Client: Which surface of bacterial thioredoxin does this 83-residue minibinder cover?
The target sequence: MIIELTKENFDREVLDARIPAMVDFWAAWCGPCRMIMSIIDELSVEYEGRVKIGKLNVDENRDIAIKYEIMSIPTLKFFKEGKVVDEIVGLVSKDVLKKKLEGMIGV
The starting binder: GPLTKAEKAAQAARYIEKAKELLRRLAKGEDEEKVKKEAEKLVKKFEEEARGDEESEHFADFFRRNFFELLELLIKKLEEARR

Co-folded model of the target and the binder:
């Protein structure tokens, strides 16, 4: 299931997570964000229990977007043990995302 | 003709890369006024390229807002470190 992240739950859901996390930074005006969201929906089912998958609206959670230095969207940030370990800016295929997720799990 | 979504994304990515380089130069001690001048020039160029396309203008506005805020936060951190 995709977690809706806000400044109120970000630390608990992402930084304190016991499994790796991927965060999708998006906004309603962003066409490419909608394209990648369908891929993320599929991955949330495939990786349930192995990767936490969340989304964060950058217009509603500006402080978090600035903290993670978001200057363009979509941006995916990958977290392990409370730290950013990878990022992807822009459009990406499902295959690329799966490789990133498998790399996080395989350690 | 107008740029495709893929071409617009590549344009945006290029501006992000240049913005990251300006932030790195400032962090390494380059003159604040010089970096600010280059940052404004970079943002204005993005805005000019985005003019006339609503989605592109949103990307440019987001870039201006967040890049300048990151720049100001870095300047503040550097000033505090010198105290």
């Amino acid at each position: 299931m995709i977690i809706e992240l806000t400044k109120e739950n970000f630390d608990r859901e992402v930084l304190d997570a016991r499994i790796p996390a991927m965060v999708d930074f998006w906004a309603a005006w962003c066409g490419p964000c909608r394209m990648i969201m369908s891929i993320i929906d599929e991955l949330s089912v495939e990786y349930e229990g192995r990767v936490k998958i969340g989304k964060l609206n950058v217009d509603e959670n500006r402080d978090i977007a600035i903290k993670y230095e978001i200057m363009s969207i979509p941006t995916l940030k990958f977290f392990k043990e409370g730290k950013v370990v990878d990022e992807i800016v822009g459009l990406v295929s499902k295959d690329v995302l799966k490789k990133k997720l498998e790399g996080m799990i395989g350690v | 003709g107008p740029l495709t979504k893929a071409e617009k994304a590549a344009q945006a990515a290029r501006y992000i890369e240049k913005a990251k380089e300006l932030l790195r130069r400032l962090a390494k001690g380059e003159d604040e006024e010089k970096v600010k001048k280059e940052a404004e020039k970079l943002v204005k160029k993005f805005e000019e390229e985005a003019r006339g396309d609503e989605e592109s203008e949103h990307f440019a506005d987001f870039f201006r807002r967040n890049f300048f805020e990151l720049l100001e936060l870095l300047i503040k951190k550097l000033e505090e470190a010198r105290r």

Consultant: Its first and third helices cover a largely hydrophobic patch formed by the target's loops around Trp29 and Met71, along with Pro32 and Ile66. The target's charged Arg62 and Glu87 border it. All structures and outcomes here are computed, not measured, and may not reflect real binding.

Client: Take the starting binder as the working design. How does F63Y rate: helpful, harmful or neutral?

Consultant: Very harmful to predicted binding. The binder's Phe63, in helix 3, rests against the target's Met71, and tyrosine does too. The contacts don't explain the loss, though the added hydroxyl may be poorly tolerated in greasy surroundings.

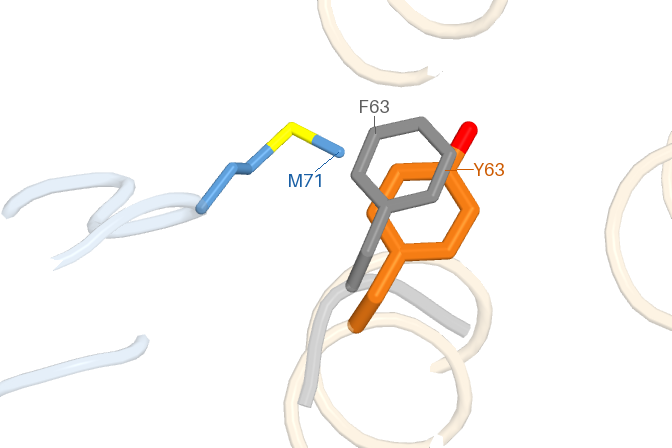
F63Y beside the target's Met71, with the old side chain gray, the new one orange and target residues blue. Here and below, any dashes link polar atoms that lie close in one sampled model; the description keeps to bonds found in a majority of the models.

Client: Say we engineer in F59Y/N66D/E69L. Gain, loss or no real change?

Consultant: A large predicted loss. In helix 3, Phe59 covers the target's Trp29, Cys30, Pro32 and Ile73, Asn66 hydrogen-bonds to its Arg62 and Ile70 backbone, and Glu69 pairs with that arginine. The variant cannot be placed reliably, so its contacts are unknown and no single swap can be blamed.

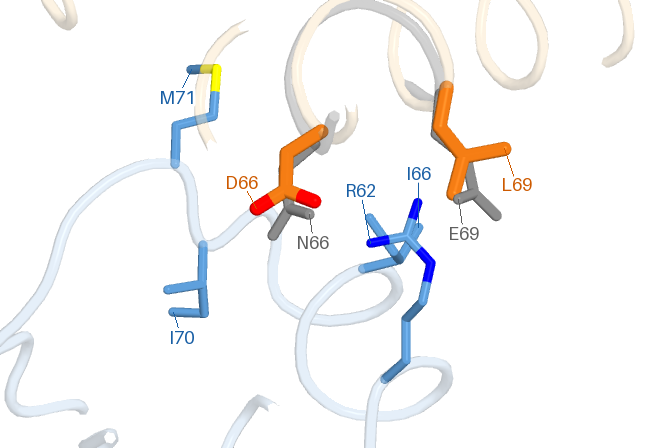
N66D and E69L, laid onto the earlier pose, near the target's Arg62, Ile66, Ile70 and Met71.

Client: Is binding enhanced by H58I?

Consultant: No, it is predicted to diminish. Isoleucine touches the target's Trp29 as histidine did, but the binder's Glu55, a turn away, loses its hydrogen bond to the target's Gly31 backbone. A branched side chain may unsettle this part of helix 3.

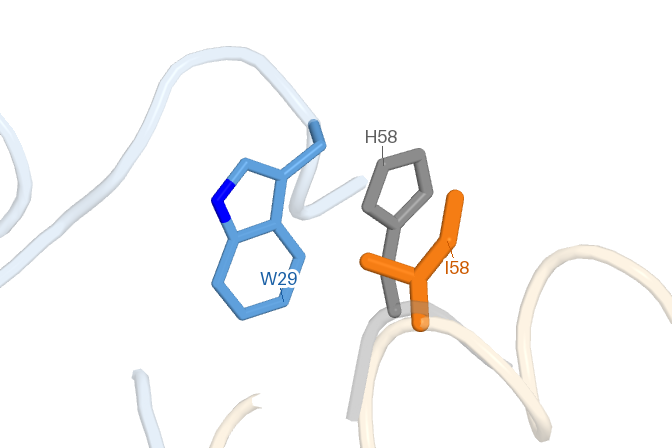
H58I next to the target's Trp29.

Client: How would you rate E55Q/F59Y/L70S?

Consultant: It hurts predicted binding badly. Gln55 loses the hydrogen bond to the target's Gly31, and Tyr59 keeps only Trp29 of the phenylalanine's partners. Leu70 lay against the target's Ile66, Glu69 and Met71, whereas little Ser70 only grazes the first two. Any of these could contribute.

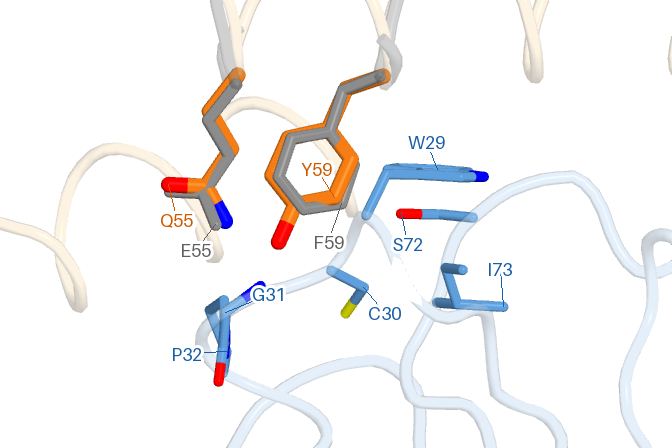
F59Y and E55Q with the target's Trp29, Gly31, Pro32 and nearby residues.

Client: Suppose we introduce K5M/R65Q/E69W. Gain or loss?

Consultant: A large loss is expected. In helix 1, Lys5 just brushed the target's Met35, while methionine settles against Gly31, Pro32 and Met35. Gln65 gives up a salt bridge to the target's Asp59 but hydrogen-bonds to its Arg62. Trp69 loses the glutamate's contacts with the target's Arg62 and Ile66 and finds no lasting partner. The new contacts evidently don't compensate.

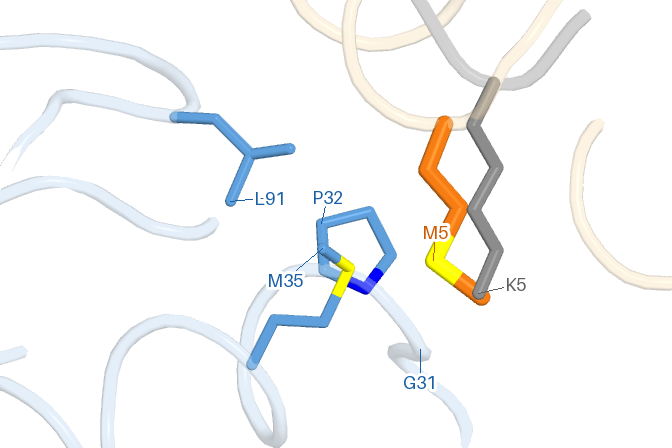
K5M by the target's Gly31, Pro32, Met35 and Leu91.

Client: Does L23F/F63Y strengthen binding?

Consultant: No, the prediction is weaker binding. Phe23 in helix 1 meets the target's Met71, which leucine scarcely reached, but Tyr63 and the binder's Phe67 lose their hold on it. Phe59 also leaves the target's Cys30, and Asn66 loses its bond to Arg62. The rings may be competing for room around the methionine.

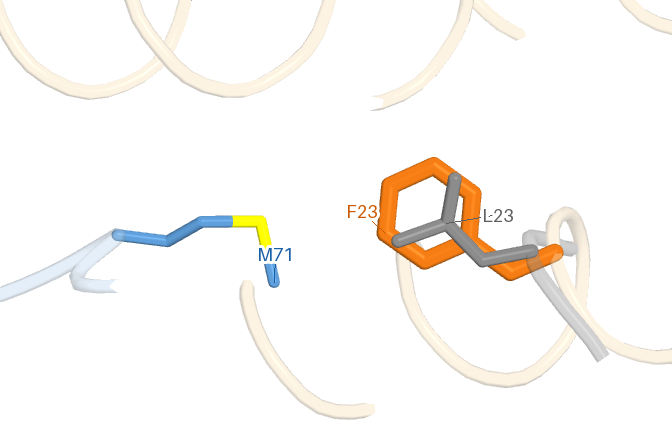
L23F beside the target's Met71.

Client: What is your rating of K20Q/L23K/E69K?

Consultant: Neutral, as modelled. Gln20 trades a salt bridge with the target's Glu87 for contact with Met71, and Lys23 gains a bridge to the target's Glu69. Lys69 still touches the target's Ile66, but both it and Asn66 lose their links to Arg62. These peripheral charge pairs seem exchangeable, and we keep the starting design.

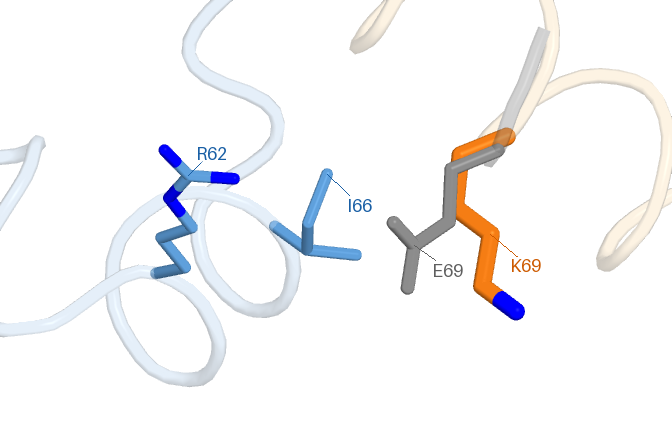
E69K near the target's Arg62 and Ile66.

Client: Say we put in K5E/H58R. Gain, loss or neither?

Consultant: A predicted gain, so this becomes the working design. Glu5 lies against the target's Gly31, Pro32 and Met35, and Arg58 keeps the contact with Trp29. The glutamate may suit the start of the target's helix, where backbone amides favor negative charge, but neither swap is isolated. The gain comes despite the binder's Glu17 nearing the target's like-charged Glu87.

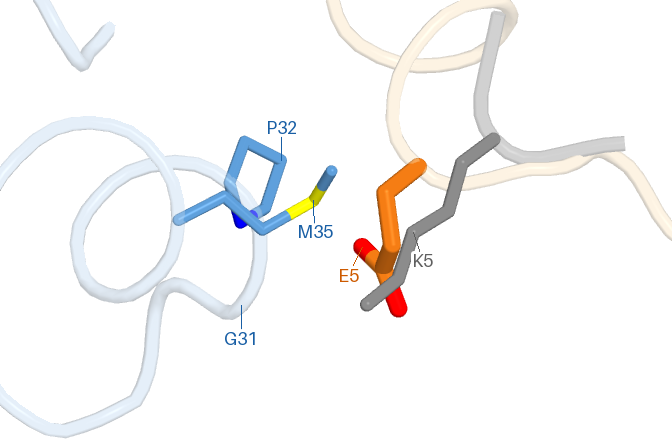
K5E against the target's Gly31, Pro32 and Met35.

Client: Does N66W improve binding?

Consultant: No, predicted binding falls sharply. Asn66 fits against the target's Ile66 and Met71 while hydrogen-bonding to Arg62 and the Ile70 backbone. With tryptophan, no dependable bound arrangement emerges. The ring is probably too bulky and cannot reproduce those bonds.

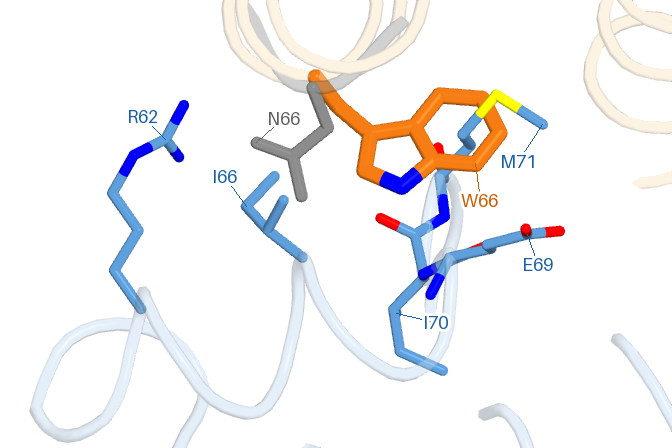
N66W, laid onto the earlier pose, among the target's Arg62, Ile66, Glu69, Ile70 and Met71.

Client: Does R65A help, hurt or do neither?

Consultant: Neither, by the prediction. In the working design, Arg65 sits near the target's Arg62, positive beside positive, and no longer shows its bridge to Asp59. Alanine removes that charge and hardly reaches Arg62, so the repulsion apparently costs little. The swap is not kept.

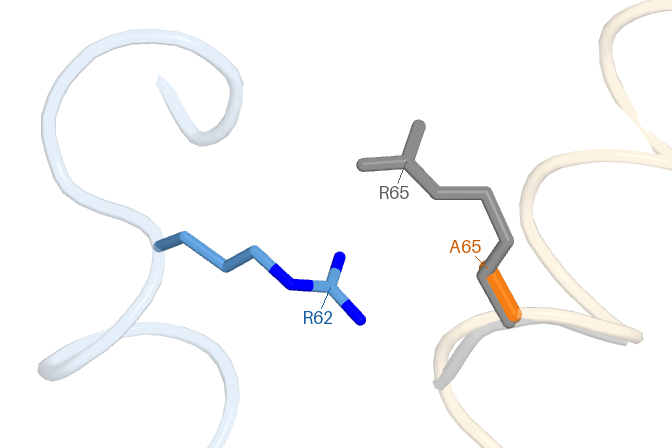
R65A near the target's Arg62.

Client: If we build in R58K, is that a gain or a loss?

Consultant: No real change is expected. Lysine lies along the target's Trp29 as arginine does. Both offer a flexible, positively charged chain, which can suit an aromatic ring. Arg58 stays.

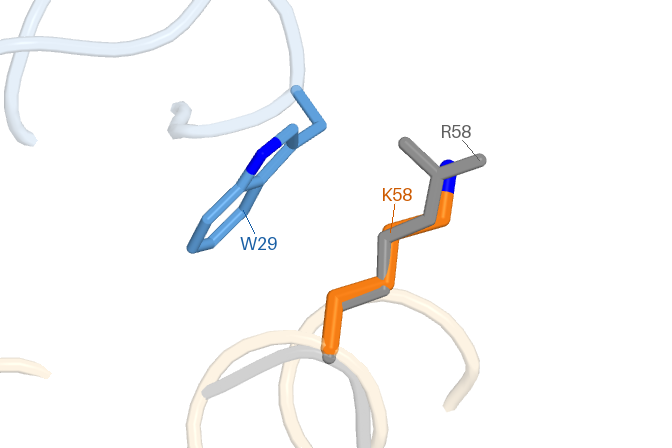
R58K alongside the target's Trp29.

Client: Is binding enhanced by E5S/E69L/L70H?

Consultant: No, it is greatly diminished in the prediction. Ser5 retains only the target's Pro32, and Leu69 touches Ile66 but cannot pair with Arg62. His70 keeps the leucine's neighbors while setting a polar ring against the target's Ile66 and Met71. The binder's Phe63 also slips off Met71, and Asn66 off Ile66, so the cost may be shared.

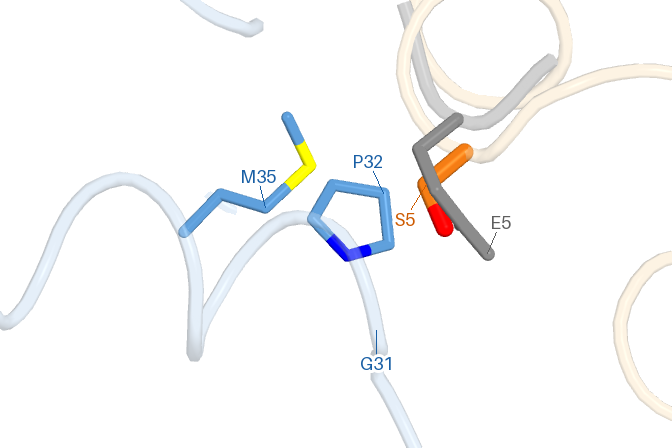
E5S by the target's Gly31, Pro32 and Met35.

Client: How does E5D rate?

Consultant: Neutral for predicted binding. Aspartate keeps the charge and the contacts with the target's Gly31, Pro32 and Met35, so the shorter acid seems sufficient. The binder's Glu17 is no longer near the target's Glu87, with no evident benefit. Glu5 remains.

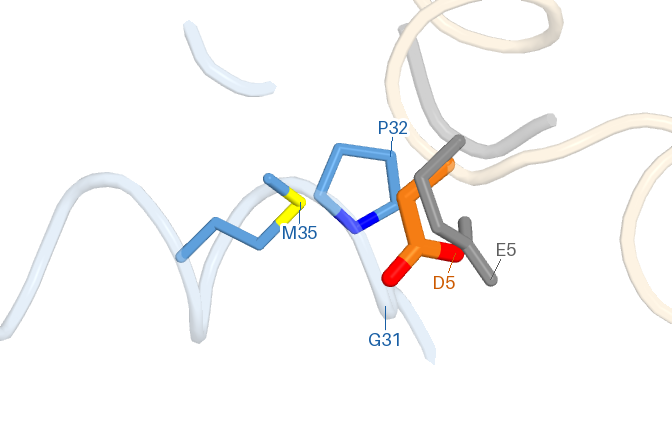
E5D against the target's Gly31, Pro32 and Met35.

Client: Say we make A19F/F62S. Which way does binding go?

Consultant: Toward a large predicted loss. The binder's Phe62 nestles among the target's Trp29, Val58 and the stretch from Ile70 to Ile73, while Ala19 sits against Met71. The variant has no trustworthy placement. Serine probably leaves a cavity and Phe19 may crowd the methionine, but the effects can't be separated.

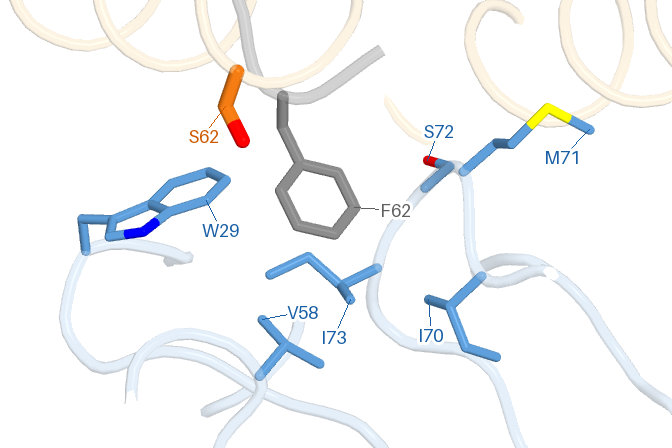
F62S, laid onto the earlier pose, amid the target's Trp29, Val58 and Ile70 through Ile73.

Client: Does A13I/E55D/F67M bind more tightly?

Consultant: No, far more weakly, as computed. Ile13 touches the target's Val89 as alanine did. Asp55, perhaps too short, loses the bond to the target's Gly31 backbone. Met67 only skims the target's Met71, where phenylalanine sat firmly, and Asn66 loses that contact too. Either weakened region could be responsible.

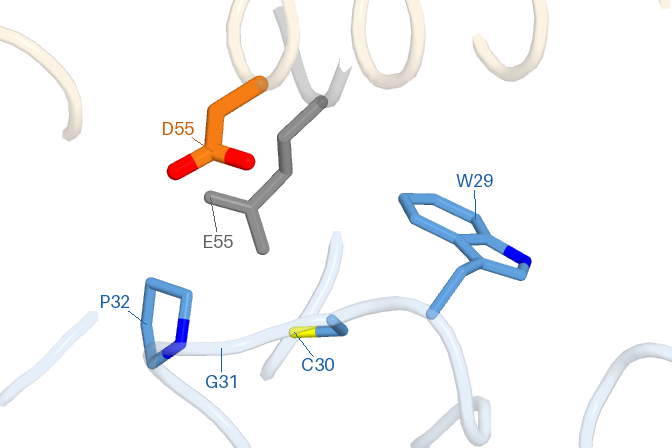
E55D near the target's Trp29, Cys30, Gly31 and Pro32.

Client: How would you rate A12G/R65A/L70I?

Consultant: It helps in the prediction and becomes the working design. Gly12, like alanine, only brushes the target's Ser72. Position 65 now makes a backbone hydrogen bond to the target's Arg62, and Ile70 keeps the leucine's contacts with Ile66, Glu69 and Met71. Since R65A alone was neutral, the gain presumably involves the other swaps, perhaps through a closer fit.

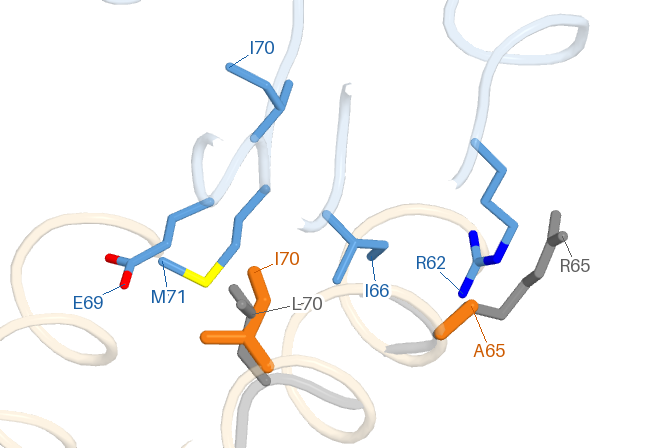
L70I and R65A with the target's Arg62, Ile66, Glu69, Ile70 and Met71.

Client: Suppose we add I16V. Gain, loss or no real change?

Consultant: A predicted gain, and we keep it. In helix 1, valine preserves isoleucine's contacts with the target's Met71 and Ser72 and adds Val89, though the binder's Asn66 loses touch with Met71. The smaller side chain may let the helix settle closer.

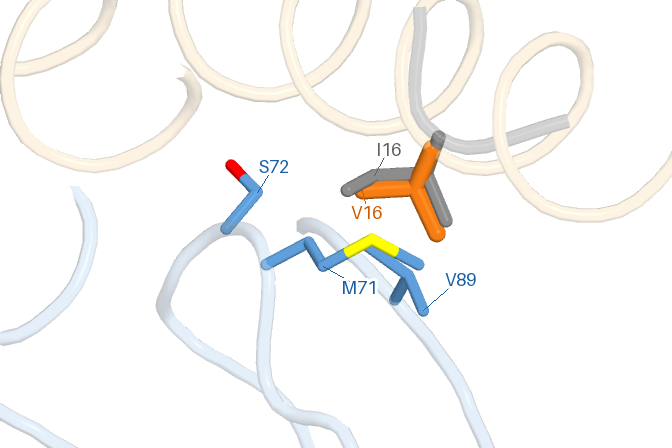
I16V among the target's Met71, Ser72 and Val89.

Client: Which design is best overall?

Consultant: That last one, carrying K5E/A12G/I16V/H58R/R65A/L70I. Its interface is confidently modelled, and its predicted binding is far better than at the start.
Its sequence: GPLTEAEKAAQGARYVEKAKELLRRLAKGEDEEKVKKEAEKLVKKFEEEARGDEESERFADFFRANFFEILELLIKKLEEARR

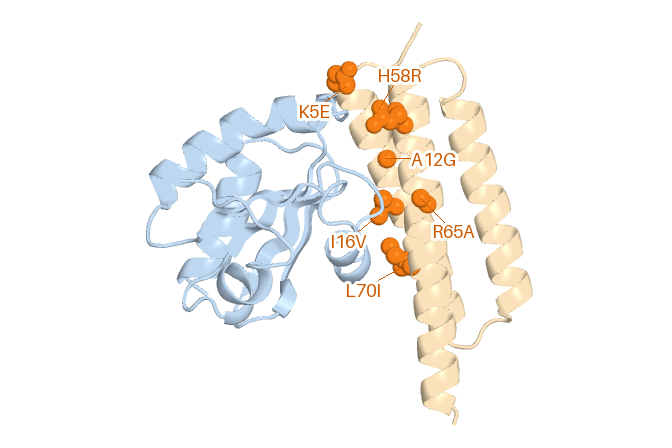
The final complex, with the target pale blue, the binder pale orange and side chains that differ from the start as orange spheres.

Client: What does this target want from a binder?

Consultant: The predictions favor a closely fitted hydrophobic core. The binder's Phe59 and Phe62 cover the target's Trp29 and Ile73, while Val16, Ala19, Phe63, Phe67 and Ile70 surround its Met71. Small Ala9 and Ala13 meet the target's Leu91 and Val89, respectively.

Around that core, they favor Asn66 and Glu55 for hydrogen bonds to the target's backbone, an acid at binder position 5, and arginine or lysine at 58. The salt bridges from the binder's Lys20 and Glu69 look more negotiable.

They argue against Tyr63, Trp66 and Ile58, each unfavorable alone. Tyr59, Ser62, Met67, replacements for Glu55 and polar residues at 70 also look risky, though those appear only alongside other swaps.